Target: gamma-glutamylcyclotransferase family protein.

Target sequence: MHHVFVYGTLRKEQTNAHYMQSAICIADKAWTYGKLFDTNEGYPAMTYSSEEKVYGEVYEVNDDILSKLDELEEYTGNAETDLYDRITQTVYVADREIEAYVYLAQDKNMLKKVIISGDWLKYQQGK

Starting binder sequence: GEMSPEAIRRLAALARMLSRSEDPERRAALKREIARELAKFPPEEVRAFIAYQEVYGGADLSDLAEGADPEAFERFRRRVRRTLRPGA

Modelled complex:
């Protein structure tokens, strides 16, 4: 079993939410340190930041779901070919901390426009 | 015919490898591989893919083809967004 922090299209009611259909949502209001960007292709990407926050959700997933998420995010563990990187990072939920996988932008060309709020859903509503 | 989603992903992965390589010999080999794969598709499709990579993909492939028709580019872009939608 793994924990995954999702901040974009995998979130509830977003275009890829169906990937999480069989997963257990263990936190629907979470954040991690990072900086969020619009790729201008209908999805976001984040980078690490020690001063900014990205808001999202935490799910508990089995190996099968994780494999499907990796395929979606084009993560194989090869930085030469991958679209996203996957790392383990501390995620904050109320007053507790969860170690979770986070998908990060592999590439500077994904970082088209800063999302100042750090929240893809809030940003989508303000468009 | 048109590039399948699988073909687009494969070519995009090669383009990422190219953009991330600094070794001239490897870059030349990757460009040859990309050109070989692109030769399987109609010129209009090839030009649209290359224009797409310049805007969104981070690789400059303009020496392989020029002059994407704006309408063909937009049709290609919409097709990519319909079929290749990551986004954590």
């Amino acid at each position: 079993m793994h924990h995954v922090f999702v901040y974009g299209t995998l979130r509830k009611e977003q275009t890829n939410a169906h990937y999480m259909q069989s997963a257990i949502c263990i936190a629907d209001k979470a954040w991690t340190y990072g900086k969020l960007f619009d790729t201008n292709e209908g999805y976001p990407a984040m980078t690490y930041s020690s001063e900014e926050k990205v808001y999202g959700e935490v799910y508990e997933v089995n190996d099968d779901i994780l494999s499907k998420l990796d395929e979606l995010e084009e993560y194989t563990g090869n930085a030469e070919t991958d679209l996203y990187d996957r790392i383990t990072q501390t995620v904050y939920v109320a007053d507790r901390e969860i170690e979770a996988y986070v998908y990060l932008a592999q590439d500077k060309n994904m970082l088209k426009k800063v999302i100042i709020s750090g929240d893809w859903l809030k940003y989508q509503q303000g468009k | 015919g048109e590039m399948s989603p699988e073909a687009i992903r494969r070519l995009a992965a090669l383009a990422r490898m190219l953009s991330r390589s600094e070794d001239p010999e490897r870059r030349a080999a990757l460009k040859r591989e990309i050109a070989r794969e692109l030769a399987k598709f109609p010129p209009e499709e090839v030009r649209a893919f290359i224009a797409y990579q310049e805007v969104y993909g981070g690789a400059d492939l303009s020496d392989l083809a020029e002059g994407a028709d704006p309408e063909a580019f937009e049709r290609f872009r919409r097709r990519v967004r319909r079929t290749l939608r990551p986004g954590a």

All structures described here are computer models, and every binding outcome is a prediction drawn from them rather than a measurement.

## Step 1: E25A

E25A was predicted to leave binding essentially unchanged. This position in the binder's second helix made no lasting contact with the target as either glutamate or alanine, so removing the charge took nothing from the interface. The starting sequence remained the working design.

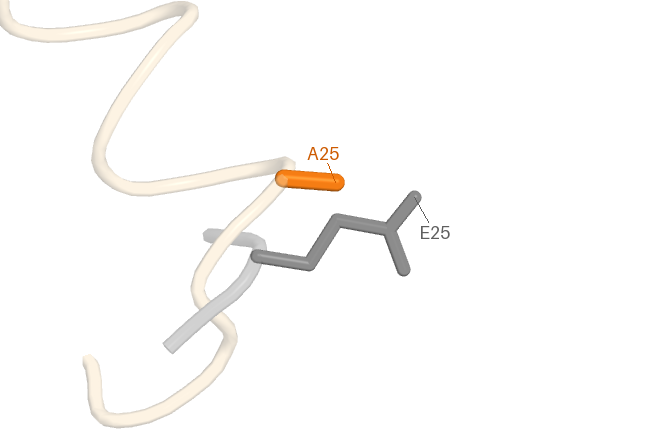
Close-up of E25A, with the old side chain gray and the new one orange; target residues, blue in these views, are too distant to appear here. Only one of the repeated predictions is pictured each time, with dashes for its possible hydrogen bonds; only those that persist from model to model count as bonds in the text.

## Step 2: V55Y, G87Q, A88Q

Together, V55Y, G87Q and A88Q were predicted to weaken binding greatly. The binder's last residues, G87 and A88, had hydrogen-bonded through their backbone to target Y7, G8, T9 and E73, while the backbone of V55, in helix 3, had bonded to target K112. The variant could not be placed reliably on the target and was dropped. Glutamines may have crowded the tail, although no substitution was isolated.

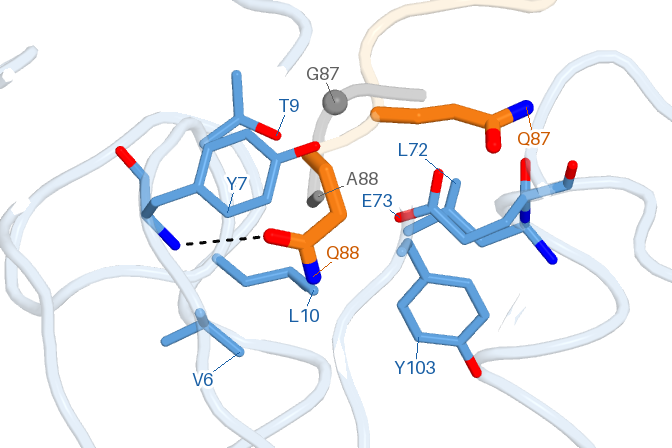
G87Q and A88Q beside target Y7, T9, L10, E73 and Y103.

## Step 3: R20M, Y52K, P86Q

A large predicted loss of binding followed R20M, Y52K and P86Q. In helix 1, binder R20 had formed a salt bridge with target D107 and hydrogen bonds to the backbone of A79, E80 and D82. Binder Y52, in helix 3, had bonded to target E41, and P86 in the tail had rested against target Y43, E73, L83 and Y84. No dependable complex emerged, and the set was discarded. Methionine cannot reproduce arginine's polar contacts, but any of the substitutions could have contributed.

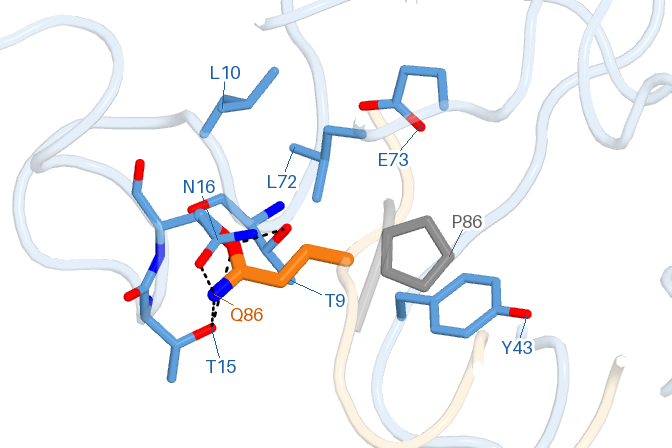
P86Q with target T9, N16, Y43 and E73 nearby.

## Step 4: R16N, G58N, A88Q

R16N, G58N and A88Q were also predicted to weaken binding sharply. Binder R16, in helix 1, had paired with target E74, bonded to the T81 backbone and lain against D82 and L83. Asparagine lacks both its reach and its charge. The binder's loop residue G58 had only grazed target N109, while A88 again became bulkier. With no reliable binding geometry, the causes could not be separated, and none of these was kept.

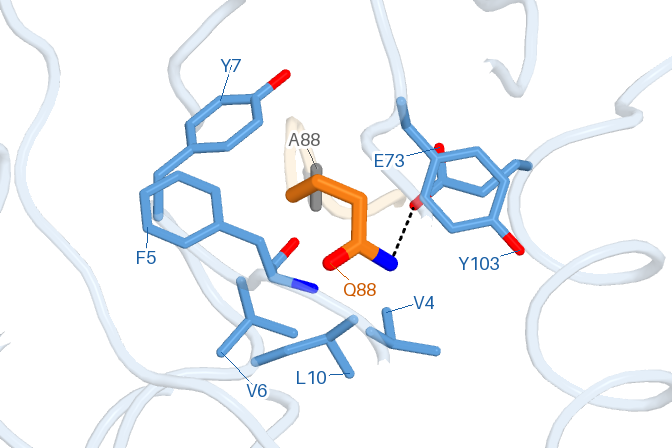
A88Q near target V6, Y7, L10, E73 and Y103.

## Step 5: A88H

On its own, A88H was predicted to weaken binding severely. The binder's terminal alanine had nestled against target Y7 and Y103, its backbone bonded to Y7, G8 and E73. Histidine left the model without a credible bound arrangement, suggesting too little room for a ring where that backbone must sit. Alanine stayed.

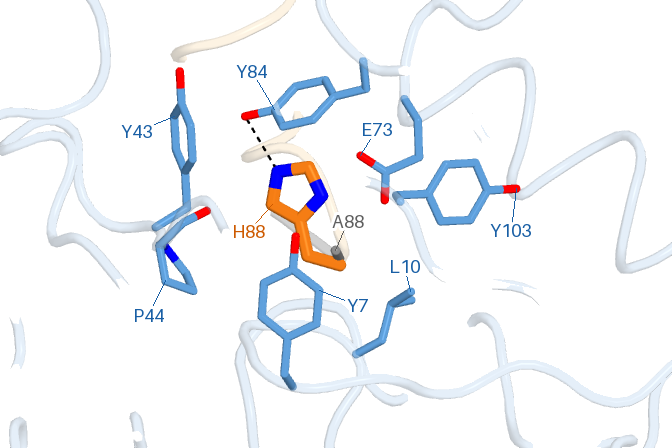
A88H among target Y7, Y43, P44, E73, Y84 and Y103.

## Step 6: R78E

R78E was predicted to strengthen binding greatly and became part of the working design. Neither residue at this helix 4 position held a steady contact with the target, but the neighboring binder R77 gained a hydrogen bond to the backbone of target N40. Reversing a charge in this arginine-rich helix may have eased internal repulsion and helped position R77. The contacts alone did not explain so large a gain.

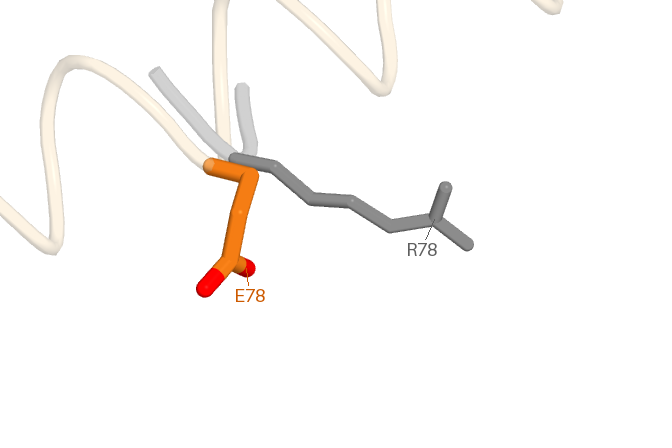
R78E, with no target residue close enough to be drawn.

## Step 7: V55E

Predicted binding stayed about the same with V55E. The hydrogen bond to target K112 came from the binder's backbone, so it survived the exchange, and the new carboxylate formed no salt bridge with that lysine. Valine was retained.

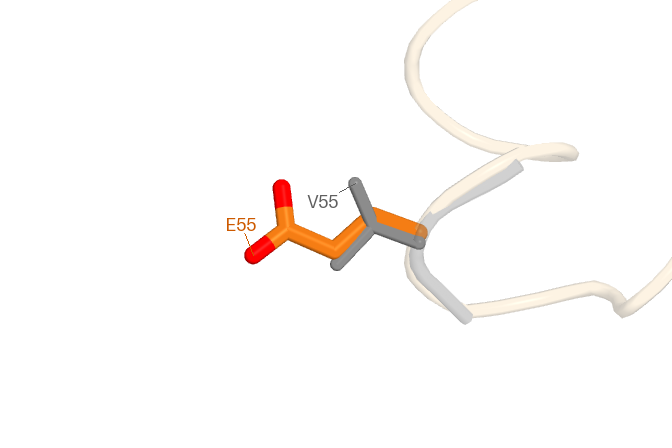
V55E, with no target residue within drawing range.

## Step 8: R85Q

R85Q was predicted to strengthen binding and was carried forward. At the start of the binder's tail, arginine had offered only a backbone hydrogen bond to target N16. Glutamine preserved it, added hydrogen bonds to target T15 and the G42 backbone, and settled against T9 and Y43. A shorter, neutral amide, able both to donate and to accept hydrogen bonds, appeared better matched to these uncharged polar loop residues.

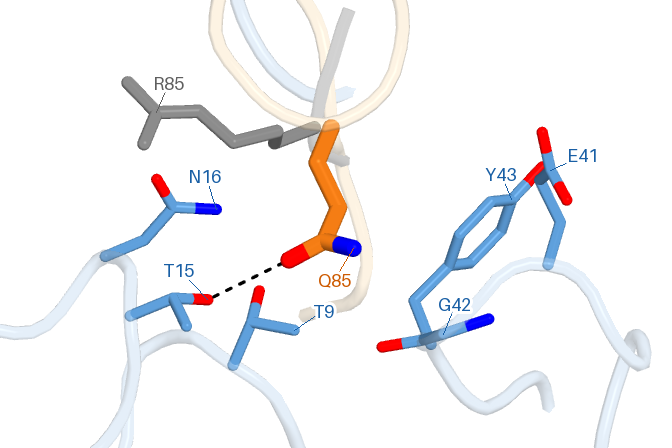
R85Q with target T9, T15, N16, G42 and Y43.

## Step 9: V55E

Tried again with Q85 now in place, V55E made no appreciable difference to predicted binding. Once more the binder's backbone bond to target K112 persisted and the side chain added nothing, so the working design was unchanged.

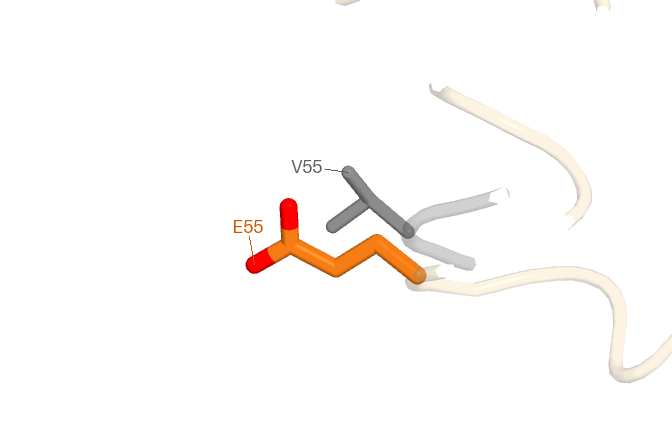
V55E in the Q85 background, with no target residue near enough to show.

## Step 10: T83L

T83L was predicted neither to strengthen nor to weaken binding noticeably. Although this helix 4 position lay just before the binder's tail, neither threonine nor leucine engaged the target consistently. The extra hydrophobic surface found no partner there, and the substitution was not adopted.

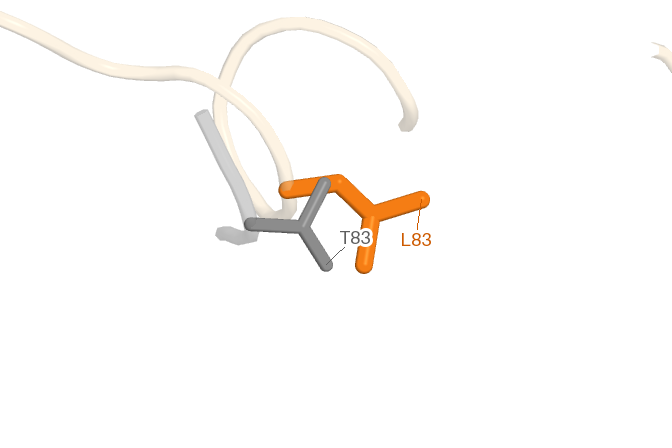
The binder's T83L substitution, with no target residue close enough to appear.

## Step 11: R27K, I50V, Y56W

The combination of R27K, I50V and Y56W was predicted to strengthen binding, and all three entered the working design. Binder positions 27 and 50, in helices 2 and 3, had no stable target contacts before or after. Binder Y56 had leaned on and hydrogen-bonded to target E41, with a backbone bond to N109. Tryptophan gave up those bonds but spread across target E41, L83, D107, N109 and M110, bonding to D107 and, through its backbone, to K112.

Elsewhere, binder R20 gained packing against target D107 but lost its bond to the E80 backbone, Y52 stopped packing on target E41, and V55 released target K112. The broad indole ring, which combines nonpolar surface with a hydrogen-bond donor, was the likeliest source of the gain, though it was not tested alone.

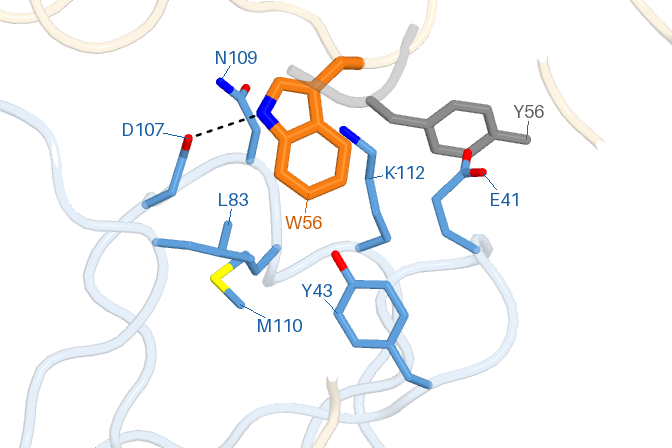
Y56W against target E41, L83, D107, N109, M110 and K112.

## Step 12: R16A

R16A alone was predicted to weaken binding drastically. Shortening this binder side chain removed the means to form the salt bridge with target E74, the bond to the T81 backbone and the packing on D82 and L83. No trustworthy complex remained, which pointed to R16 as an anchor for helix 1. Arginine was kept.

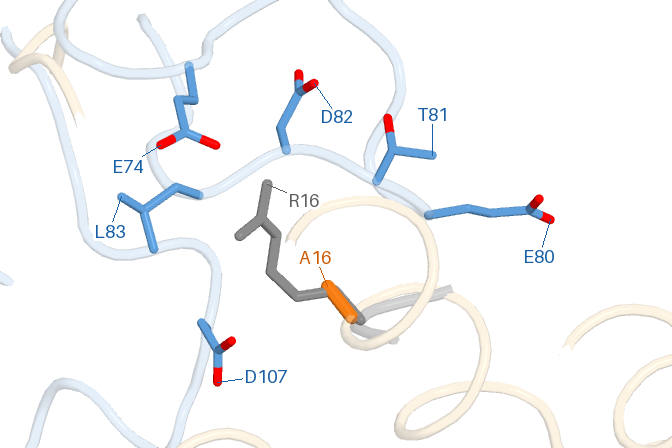
R16A, with the variant laid onto the earlier design's pose, near target E74, T81, D82 and L83.

## Step 13: Y52K, R77V, P86G

With Y52K, R77V and P86G, predicted binding fell steeply. By now binder Y52 only brushed target E41, whereas R77 formed a salt bridge with it that valine could not make. Glycine would also remove the ring that binder P86 set against target Y43, E73, L83 and Y84, and loosen the tail. The variant found no convincing placement and was set aside, with each substitution's share unresolved.

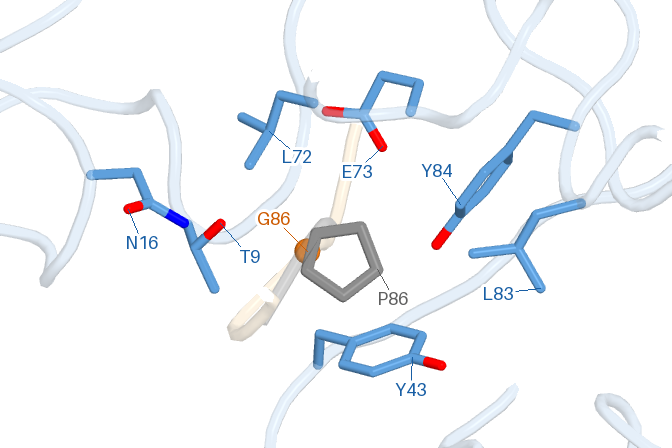
P86G beside target Y43, E73, L83 and Y84.

## Step 14: R20Y

R20Y was predicted to weaken binding greatly and was not retained. Arginine had tied the binder to target D107 and to the backbone of A79 and D82. Tyrosine instead bonded to target S67 in a shifted complex, where binder R16 left target E74 for E71. A neutral ring with one hydroxyl probably could not replace a positive group that donates hydrogen bonds in several directions.

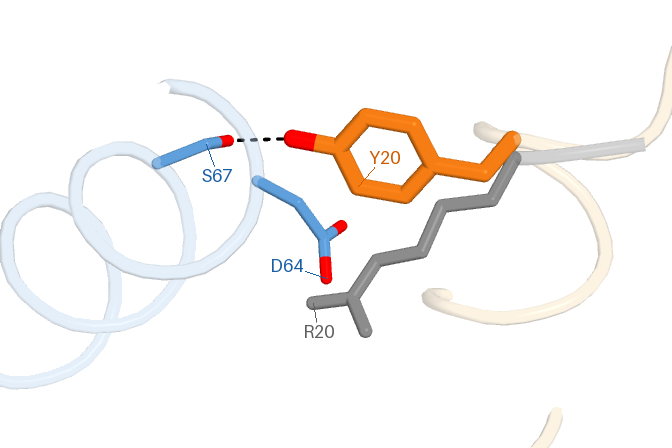
R20Y, with the old binder laid onto the new pose, near target D64 and S67.

## Step 15: G57F, G87A, A88V

G57F, G87A and A88V were together predicted to weaken binding. The tail kept its backbone bonds: binder A87 added contact with target L10 and N16, and V88 touched target Y7, P44 and Y84 but no longer Y103. In the loop after helix 3, binder G57 had scarcely reached target N109, while phenylalanine covered L83, D107 and M110.

Meanwhile, binder W56 lost its packing on target L83 and its bond to D107, though it gained a bond to the T39 backbone. The adjacent rings may have competed for one patch, but the tail substitutions could also have carried a cost. The working design stayed as it was.

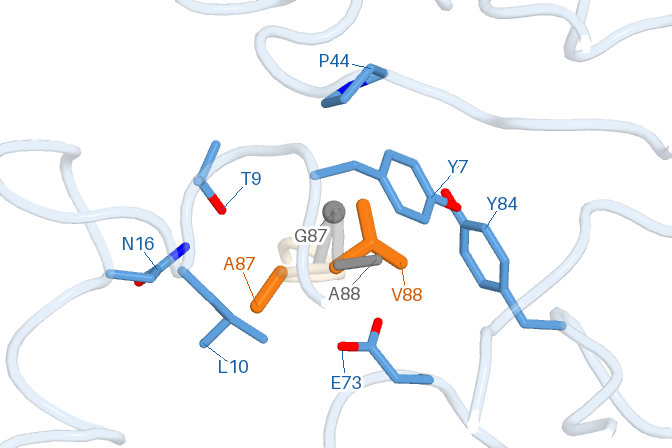
G87A and A88V with target Y7, T9, L10, N16, P44, E73 and Y84.

## Step 16: R16E

For R16E, the prediction was much weaker binding. Glutamate would put a negative charge where the binder's arginine had met acidic target E74 and D82. The binder shifted, leaving E16 barely in reach of target K68, and its R81 paired with target E74 instead. Since alanine had also fared badly, losing arginine probably mattered in addition to any repulsion. The substitution was dropped.

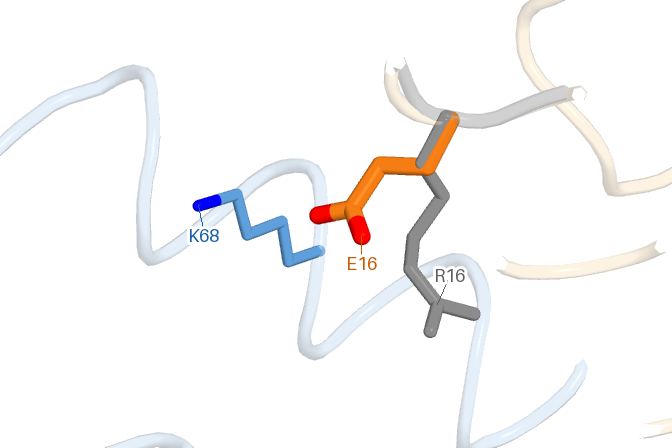
R16E, with the old binder laid onto the new pose, near target K68.

## Step 17: Y52F

Y52F, the removal of a hydroxyl, was predicted to weaken binding sharply. Binder Y52 had only skimmed target E41, yet the variant moved so that F52 lay against target E74, and binder R16 lost its hold on target E74 and T81. The tyrosine's slight contact did not account for so large an effect. Tyrosine remained in the working design.

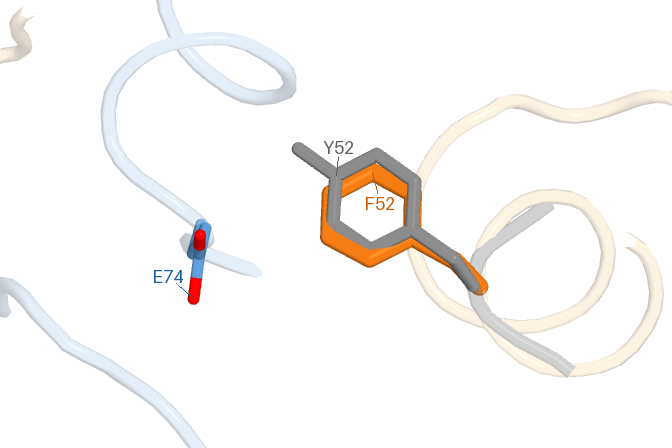
Y52F, with the old binder laid onto the new pose, beside target E74.

## Step 18: R9Q, A13T, G57S

R9Q, A13T and G57S brought a large predicted weakening of binding and were not kept. In helix 1, binder R9 had rested on target E74 and A13 had lightly touched target T81; neither replacement held a contact. The complex rearranged, with binder S57 grazing target E71 rather than N109, and binder R16 and R20 pairing with target E71 and D64. Less positive charge or more bulk on this helix face may have contributed, but neither was isolated.

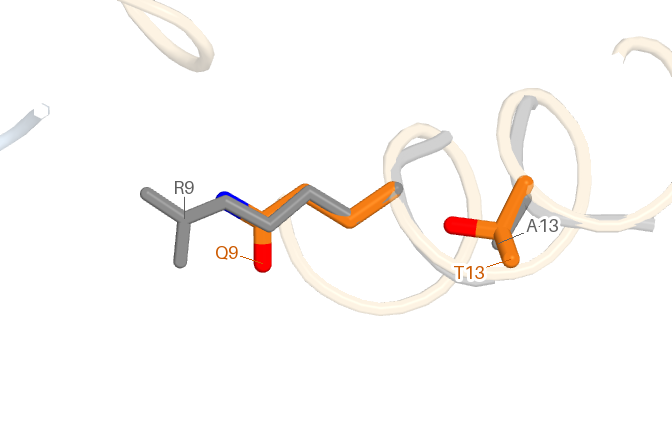
R9Q and A13T, with the old binder laid onto the new pose and no target residue close enough to be drawn.

## The resulting design

The best design was the one reached at step 11, carrying R27K, I50V, Y56W, R78E and R85Q. It was predicted to bind far more strongly than the starting binder, with a confidently modeled interface.

Final sequence: GEMSPEAIRRLAALARMLSRSEDPERKAALKREIARELAKFPPEEVRAFVAYQEVWGGADLSDLAEGADPEAFERFRERVRRTLQPGA

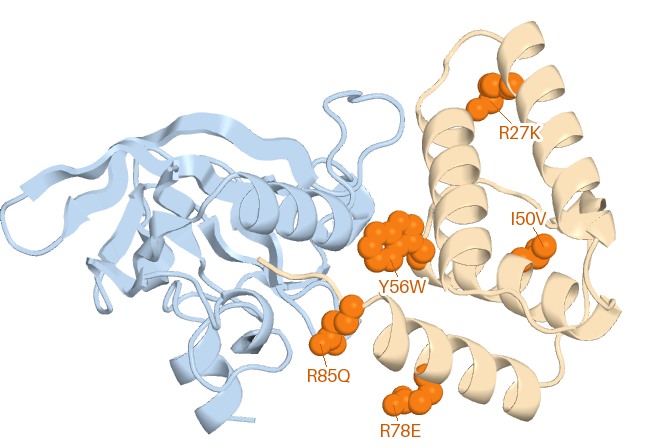
The whole final complex, with the target pale blue, the binder pale orange and side chains that differ from the start shown as orange spheres.

## What the target wants

The predictions favored arginines facing the target's acidic loops. Binder R16, at target E74, and R20, at D107, combined salt bridges with hydrogen bonds to the target backbone, and single replacements of either were very costly. Binder R9, M17 and R26 supported this region at target E74, E80 and T81, while R77 and R81 engaged target N40 and E41.

They also favored a compact tail: a neutral amide at binder position 85, followed by proline, glycine and alanine, with the backbone bonding to target Y7, G8, T9 and E73. Tryptophan at binder position 56 appeared to suit the patch around target L83, D107 and M110. Glutamate at 78 and tyrosine at 52 were preferred despite little or no direct contact.

The models argued against a bulky residue at binder position 88 and, less certainly, against enlarging 57 or 87 or replacing P86. The single substitutions tried at 25, 55 and 83 offered no predicted gain.